The target is a MoaD/ThiS family protein from a Candidatus Bathyarchaeota archaeon, a relative of the small, ubiquitin-like sulfur carriers. The binding site covered a largely hydrophobic face of its β-sheet, a neighboring loop and short helix, and the C-terminal tail.

Target sequence: MNIELELLGALARIAGSRSIRIEVADNATVRDVLSMVRGMQRGIEEYIVLSENRVSNVIVLVDGRDIGVLDGVETKLRDGSKVTLIPVVHGG

Starting binder, a 70-residue minibinder: NIDFSKLSIEEAANLFGTLFKIYVKQGGKDPVLFQRLKDLEAEMSKRIKEDPESRKIVNEILFEAFLEMQ

Folding the sequences together gives this model.
């Protein structure tokens, strides 16, 4: 399935784009997307710190809703979901 | 919750404006975004008390963000 990845602030600068379309497995979660994004470009991993049940240094929205009101990093995505990453830490 | 104390005053004001626009666009009902906005407002208020020059920086950034909502 296809996900629209929206990157803000320092993440957009590092990635070279504010919007990236990515293809993921049909049962993908927010965690799966965050793991893919961490591997995408050197320098992104300091903004996306994944632990067992949470993510640090970034605010994550699915279709404009904070994942804290959903299932956190285990939030399931659907085809056409928009995942927005808003960095919280100092961009450098 | 997220620690906003590591942000510069410019970064905090910009993040507030960004989250506020999203919060309003969704109908103003996301309790997690609301809490993040409250925490950012508290951090900006603290910084302004410590350094009143920060008020101008915050006001300029938020004014521009609110104009973009028109």
């Amino acid at each position: 399935m296809n996900i629209e990845l929206e990157l803000l602030g320092a993440l957009a600068r590092i990635a070279g784009s504010r919007s990236i379309r990515i293809e993921v497995a049909d049962n993908a979660t927010v965690r799966d997307v965050l793991s893919m994004v961490r591997g995408m470009q050197r320098g992104i991993e300091e903004y996306i710190v994944l632990s067992e049940n949470r993510v640090s240094n970034v605010i994550v929205l699915v279709d404009g809703r904070d994942i804290g009101v959903l299932d956190g990093v285990e939030t399931k995505l659907r085809d056409g979901s928009k995942v927005t990453l808003i960095p919280v830490v100092h961009g450098g | 919750n997220i620690d906003f104390s590591k942000l510069s005053i410019e970064e905090a004001a910009n993040l507030f404006g960004t989250l506020f626009k999203i919060y309003v666009k969704q109908g103003g009902k996301d309790p997690v975004l609301f809490q993040r906005l409250k925490d950012l407002e508290a951090e900006m208020s603290k910084r302004i008390k410590e350094d009143p020059e920060s008020r101008k920086i915050v006001n300029e950034i938020l004014f521009e963000a609110f104009l973009e909502m028109q």

All structures and binding changes described here were computed from models of the interface, and none was measured. Each step mutated the parent, meaning the best design so far, and was compared with it.

The first step, F34G, left predicted affinity essentially unchanged. Position 34 lay in the binder's second helix and had no steady contact with the target as either phenylalanine or glycine, so the interface had little to lose. The starting design remained the parent.

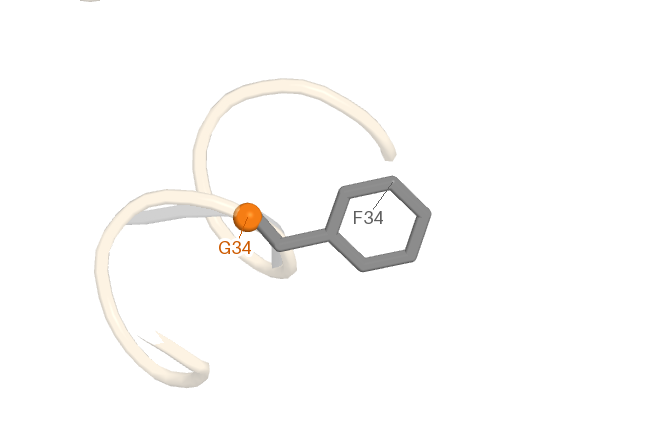
F34G, with no target residue near enough to draw; close-ups show the old side chain in gray, the new one in orange and target residues in blue. Throughout, dashed lines are the polar contacts of just the one model drawn; some don't hold up in repeat predictions, and the text doesn't count them.

L7G/E11D/Q26F was strongly disfavored by the calculation. In the parent, loop residue L7 lay against target V88 and V89. In the first helix, E11 touched target H90 and hydrogen-bonded to the G91 backbone, while Q26 met target G64. The variant could not be placed on the target with confidence. Removing one side chain, shortening another and enlarging a third could each have contributed.

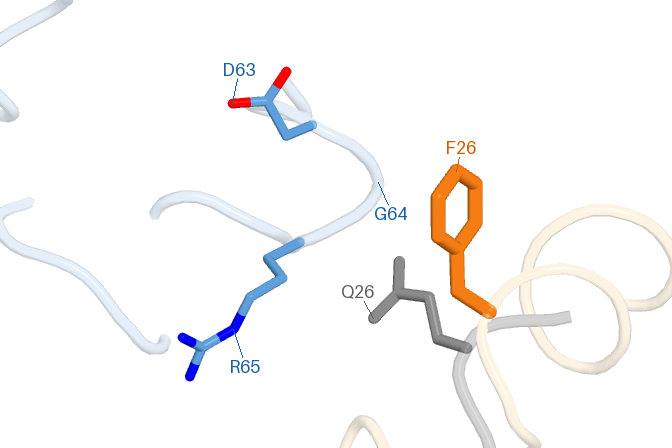
Q26F beside target D63, G64 and R65.

With L33F, predicted affinity was much lower. L33, in the second helix, had rested against target D66, and the mutant had no reliable binding mode. A rigid aromatic ring may be too bulky for the space beside this loop.

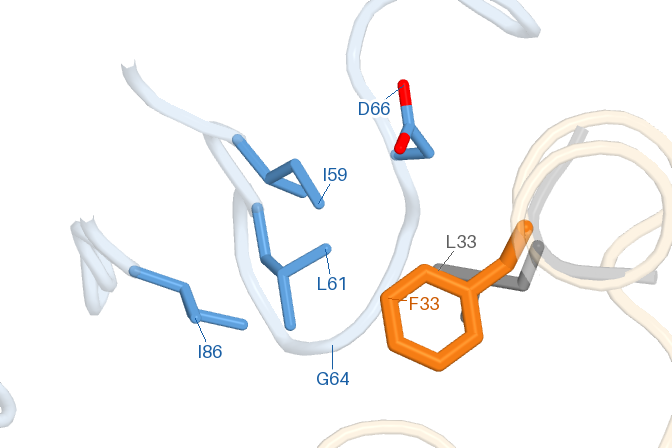
L33F among target I59, L61, G64, D66 and I86.

E11F gave higher predicted affinity. The glutamate's hydrogen bond to target G91 disappeared, but the phenylalanine kept the contact with H90 and added packing on V88 and V89. Nearby, the backbone of binder S8 gained a hydrogen bond to H90, while binder L7 lost touch with V88. Covering the tail's valines with a broad nonpolar ring was probably worth more than the polar contact it replaced. This design became the parent.

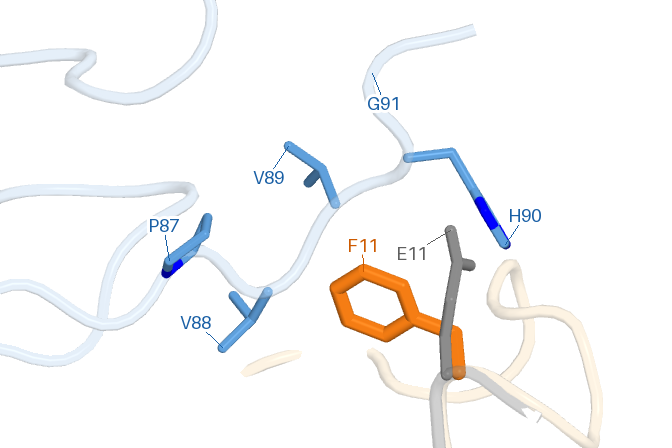
E11F against the target tail, P87 through G91.

The calculation strongly disfavored D30H. From the loop between the binder's first two helices, D30 had hydrogen-bonded to the backbone of target D66 and packed on V69. With histidine, the model found no convincing complex. A small carboxylate is well suited to accepting a backbone hydrogen bond, and the larger ring probably could not reproduce that geometry.

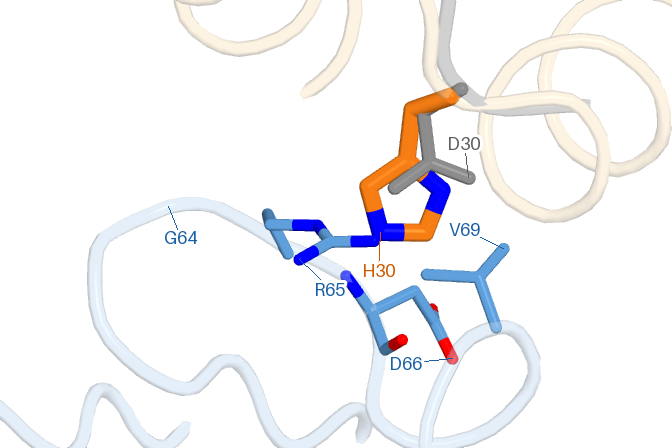
D30H overlaid on the parent's pose, near target G64, R65, D66 and V69.

F11I lowered predicted affinity sharply. Isoleucine still reached target H90 but no longer covered V88 or V89, and the backbone hydrogen bond from binder S8 to H90 was lost. Hydrophobicity alone thus seemed insufficient here: a short, β-branched side chain lacks the reach and flat face of phenylalanine.

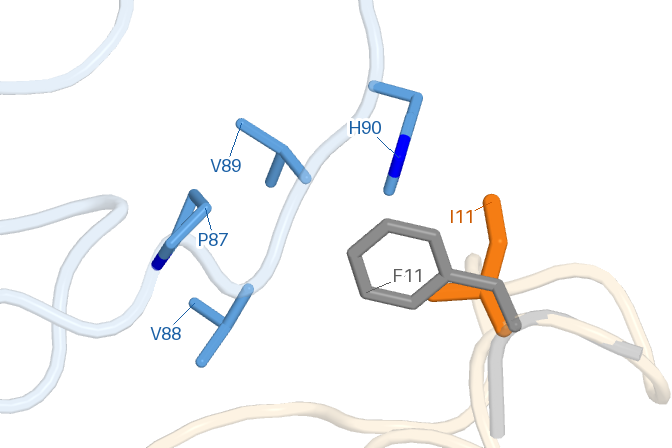
F11I beside target P87, V88, V89 and H90.

For D30L, predicted affinity was far lower, and the binder's position became uncertain. Leucine is close to aspartate in shape and could in principle pack on target V69, but its side chain cannot hydrogen-bond to the D66 backbone. Together with the histidine result, this suggested that the position needed both a compact shape and a well-placed acceptor.

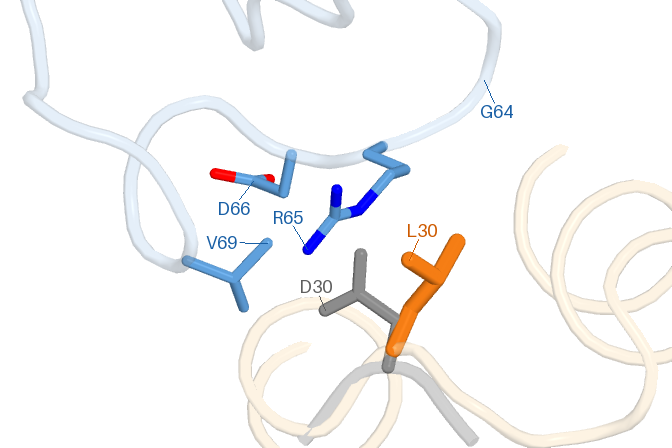
D30L overlaid on the parent's pose, near target G64, R65, D66 and V69.

T18I was heavily disfavored by the calculation. In the first helix, threonine and isoleucine alike only grazed target L8 and I86, so the added hydrophobic bulk bought no packing. Binder F11 also lost its contact with target H90. That may signal a shift along the tail, but the contacts did not explain so large a drop.

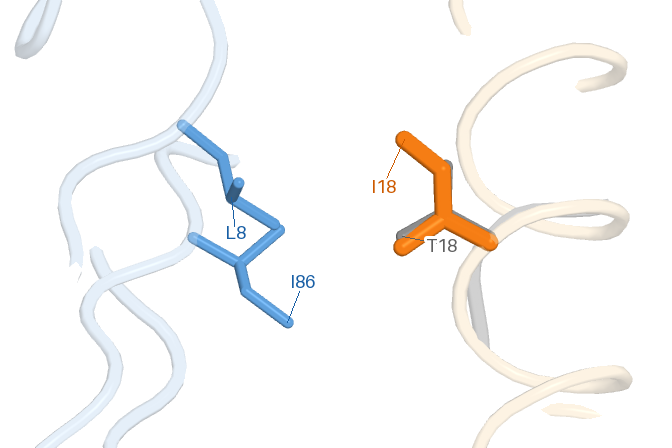
T18I near target L8 and I86.

Predicted affinity was also much lower with L15M. L15, one helical turn from F11, packed on target V88 in this parent, whereas the methionine variant had no dependable fit to the target. The longer, more flexible chain may have filled that space less well than branched leucine.

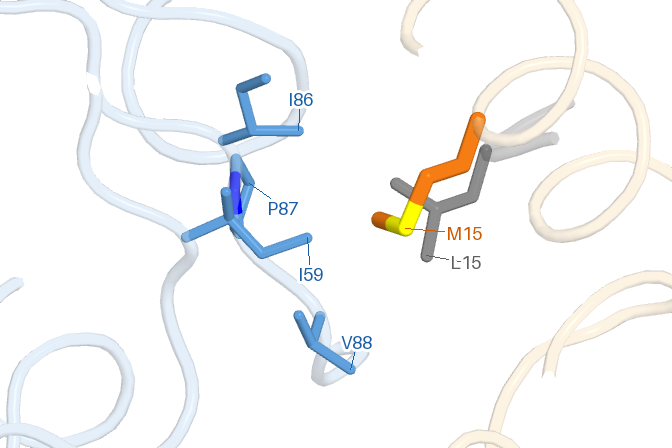
L15M among target I59, I86, P87 and V88.

F11Y led to far lower predicted affinity. The parent's ring lay across target V88, V89 and H90, and adding a single hydroxyl left no confidently modelled complex. The hydroxyl may have crowded the tail or been buried without a partner. Position 11 appeared to need an aromatic ring with a nonpolar tip.

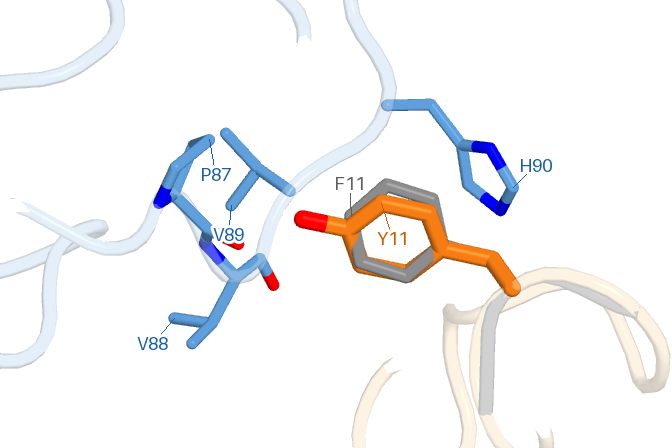
F11Y overlaid on the parent's pose, beside target P87, V88, V89 and H90.

S8Q/V32W/L33H was strongly disfavored in the model, which could not settle on a binding mode. In the parent, the binder's S8 backbone bonded to target H90, V32 nestled against target D66, G68 and V69, and L33 touched D66. Two rings in place of compact aliphatic residues plausibly crowded this patch, though no single mutation could be blamed.

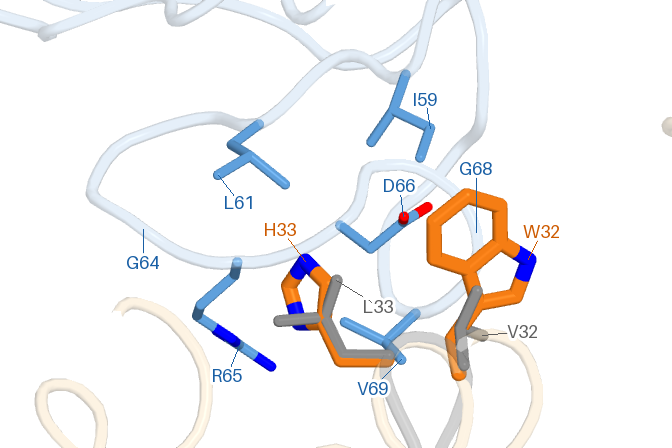
V32W/L33H overlaid on the parent's pose, with target I59, L61, G64, R65, D66, G68 and V69.

I22Y raised predicted affinity. In the first helix, isoleucine had packed only on target L61. Tyrosine kept that contact, extended across T84 and I86, and hydrogen-bonded to E6. Binder T18 also settled onto target I86, and binder Q26 gained a hydrogen bond to the target D63 backbone. The sheet seemed to suit both parts of tyrosine, offering a mostly nonpolar surface for the ring and a carboxylate for the hydroxyl. The new parent carried E11F/I22Y.

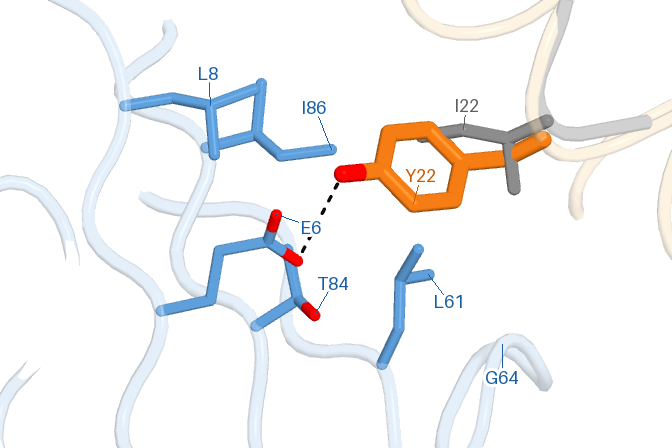
I22Y among target E6, L8, L61, G64, T84 and I86.

With D30N/L33A/R36Q, predicted affinity fell steeply and no trustworthy complex emerged. All three binder positions had engaged target D66: D30 through its backbone, L33 by packing and R36 by a salt bridge. D30 had also touched target V69, and R36 had lain on I59. Removing both charges and trimming the leucine probably weakened this cluster, but the individual effects could not be separated.

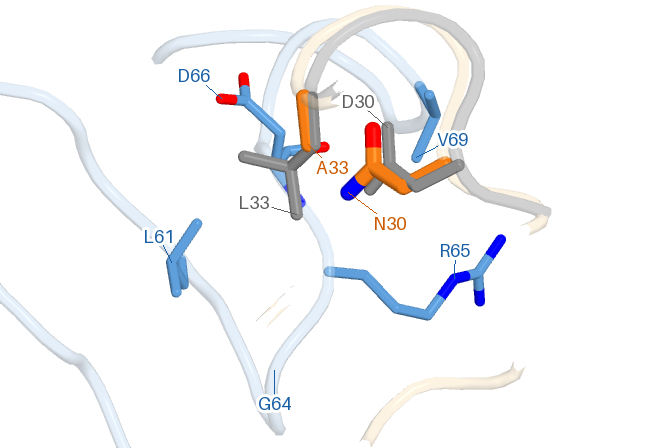
D30N/L33A overlaid on the parent's pose, near target L61, G64, R65, D66 and V69.

P31K made little difference to predicted affinity. Proline, at the start of the second helix, packed on target V69, while lysine only brushed it. That contact was apparently peripheral. The parent kept its proline.

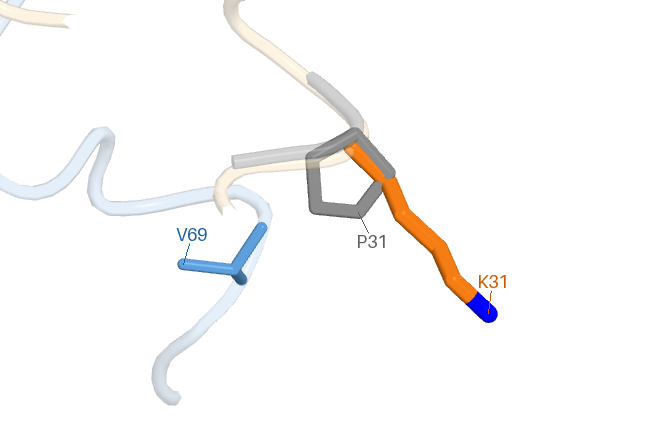
P31K beside target V69.

The calculation went heavily against N1E/L15G/V32I, leaving the binder without a well-defined placement. Binder N1 had only skimmed target R54, but L15 had packed on V88, and V32 on D66, G68 and V69. Glycine removes a side chain and tends to destabilize helices, making L15G a plausible cause, although the extra bulk at 32 could also have mattered.

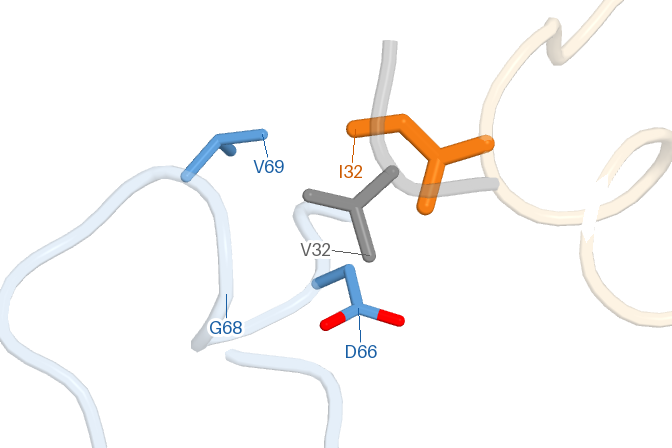
V32I against target D66, G68 and V69.

F11L/L15Y/L19K produced much lower predicted affinity. These binder residues lined one face of the first helix, with F11 and L15 on target V88 in this parent and L19 on target I59. The variant could not be positioned reliably. Reshaping the first two and placing a charge beside I59 probably spoiled the hydrophobic fit, though each mutation's share was unknown.

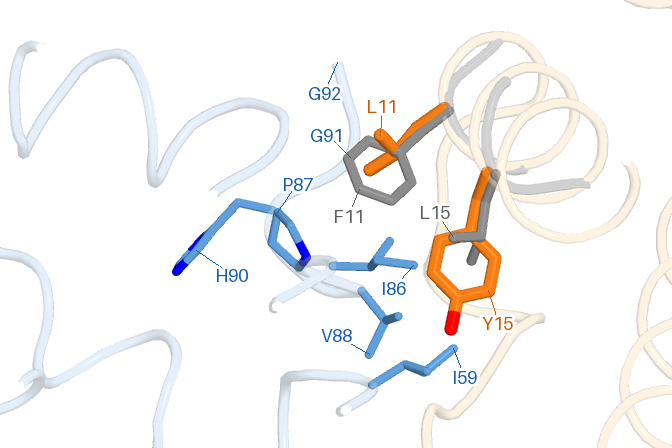
F11L/L15Y overlaid on the parent's pose, with target I59, I86, P87, V88, H90, G91 and G92.

N1P/S8N/Q26E was favored by the calculation. Binder S8 had no steady target contact in this parent, whereas N8 packed on target H90 and hydrogen-bonded to it through the backbone. E26 stayed against target G64 but lost the glutamine's bond to the D63 backbone, and P1 gave up the faint contact with target R54. Binder L33 gained packing on target L61. A firmer hold on the tail may explain the gain, but the mutations were not tested separately. All three were kept.

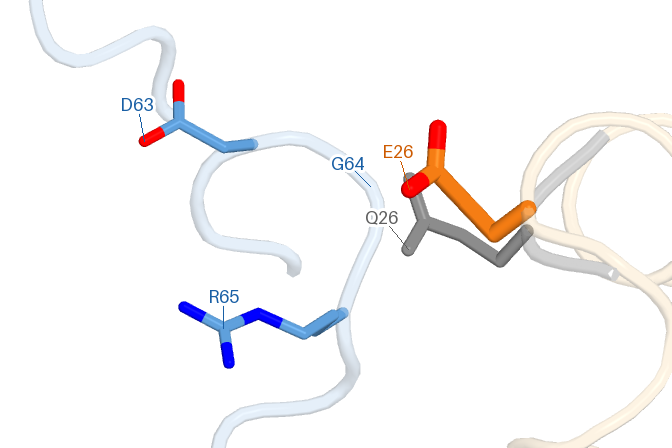
Q26E beside target D63, G64 and R65.

The best design overall therefore carried N1P/S8N/E11F/I22Y/Q26E. Its interface was modelled with confidence, and its predicted affinity was far higher than that of the starting binder.

Final sequence: PIDFSKLNIEFAANLFGTLFKYYVKEGGKDPVLFQRLKDLEAEMSKRIKEDPESRKIVNEILFEAFLEMQ

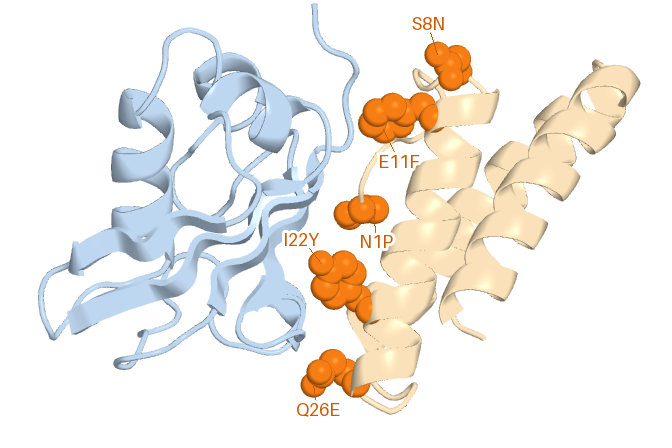
The final complex, with the target in pale blue, the binder in pale orange and the side chains that differ from the start as orange spheres.

The predictions favored a binder that held three parts of this target. On the tail, they favored phenylalanine at binder position 11 across target V88, V89 and H90, supported by binder L15 and I2 on V88 and perhaps by N8 on H90. On the sheet, they favored tyrosine at 22, with its ring over target L8, L61, T84 and I86 and its hydroxyl bonded to E6, while binder T18 met I86 and binder L19 covered I59. Around target D66, the best design retained aspartate at 30 for the backbone hydrogen bond, compact aliphatic residues at 32 and 33, and arginine at 36 for the salt bridge.

The substitutions to avoid, by these calculations, were isoleucine or tyrosine at binder position 11, methionine at 15, isoleucine at 18, histidine or leucine at 30, and phenylalanine at 33. Positions 31 and 34 each tolerated the one change tried. Extra bulk or hydrophobicity was no general route to higher predicted affinity: larger rings were favored where they could spread over the tail or sheet, and disfavored beside the target's D66 loop.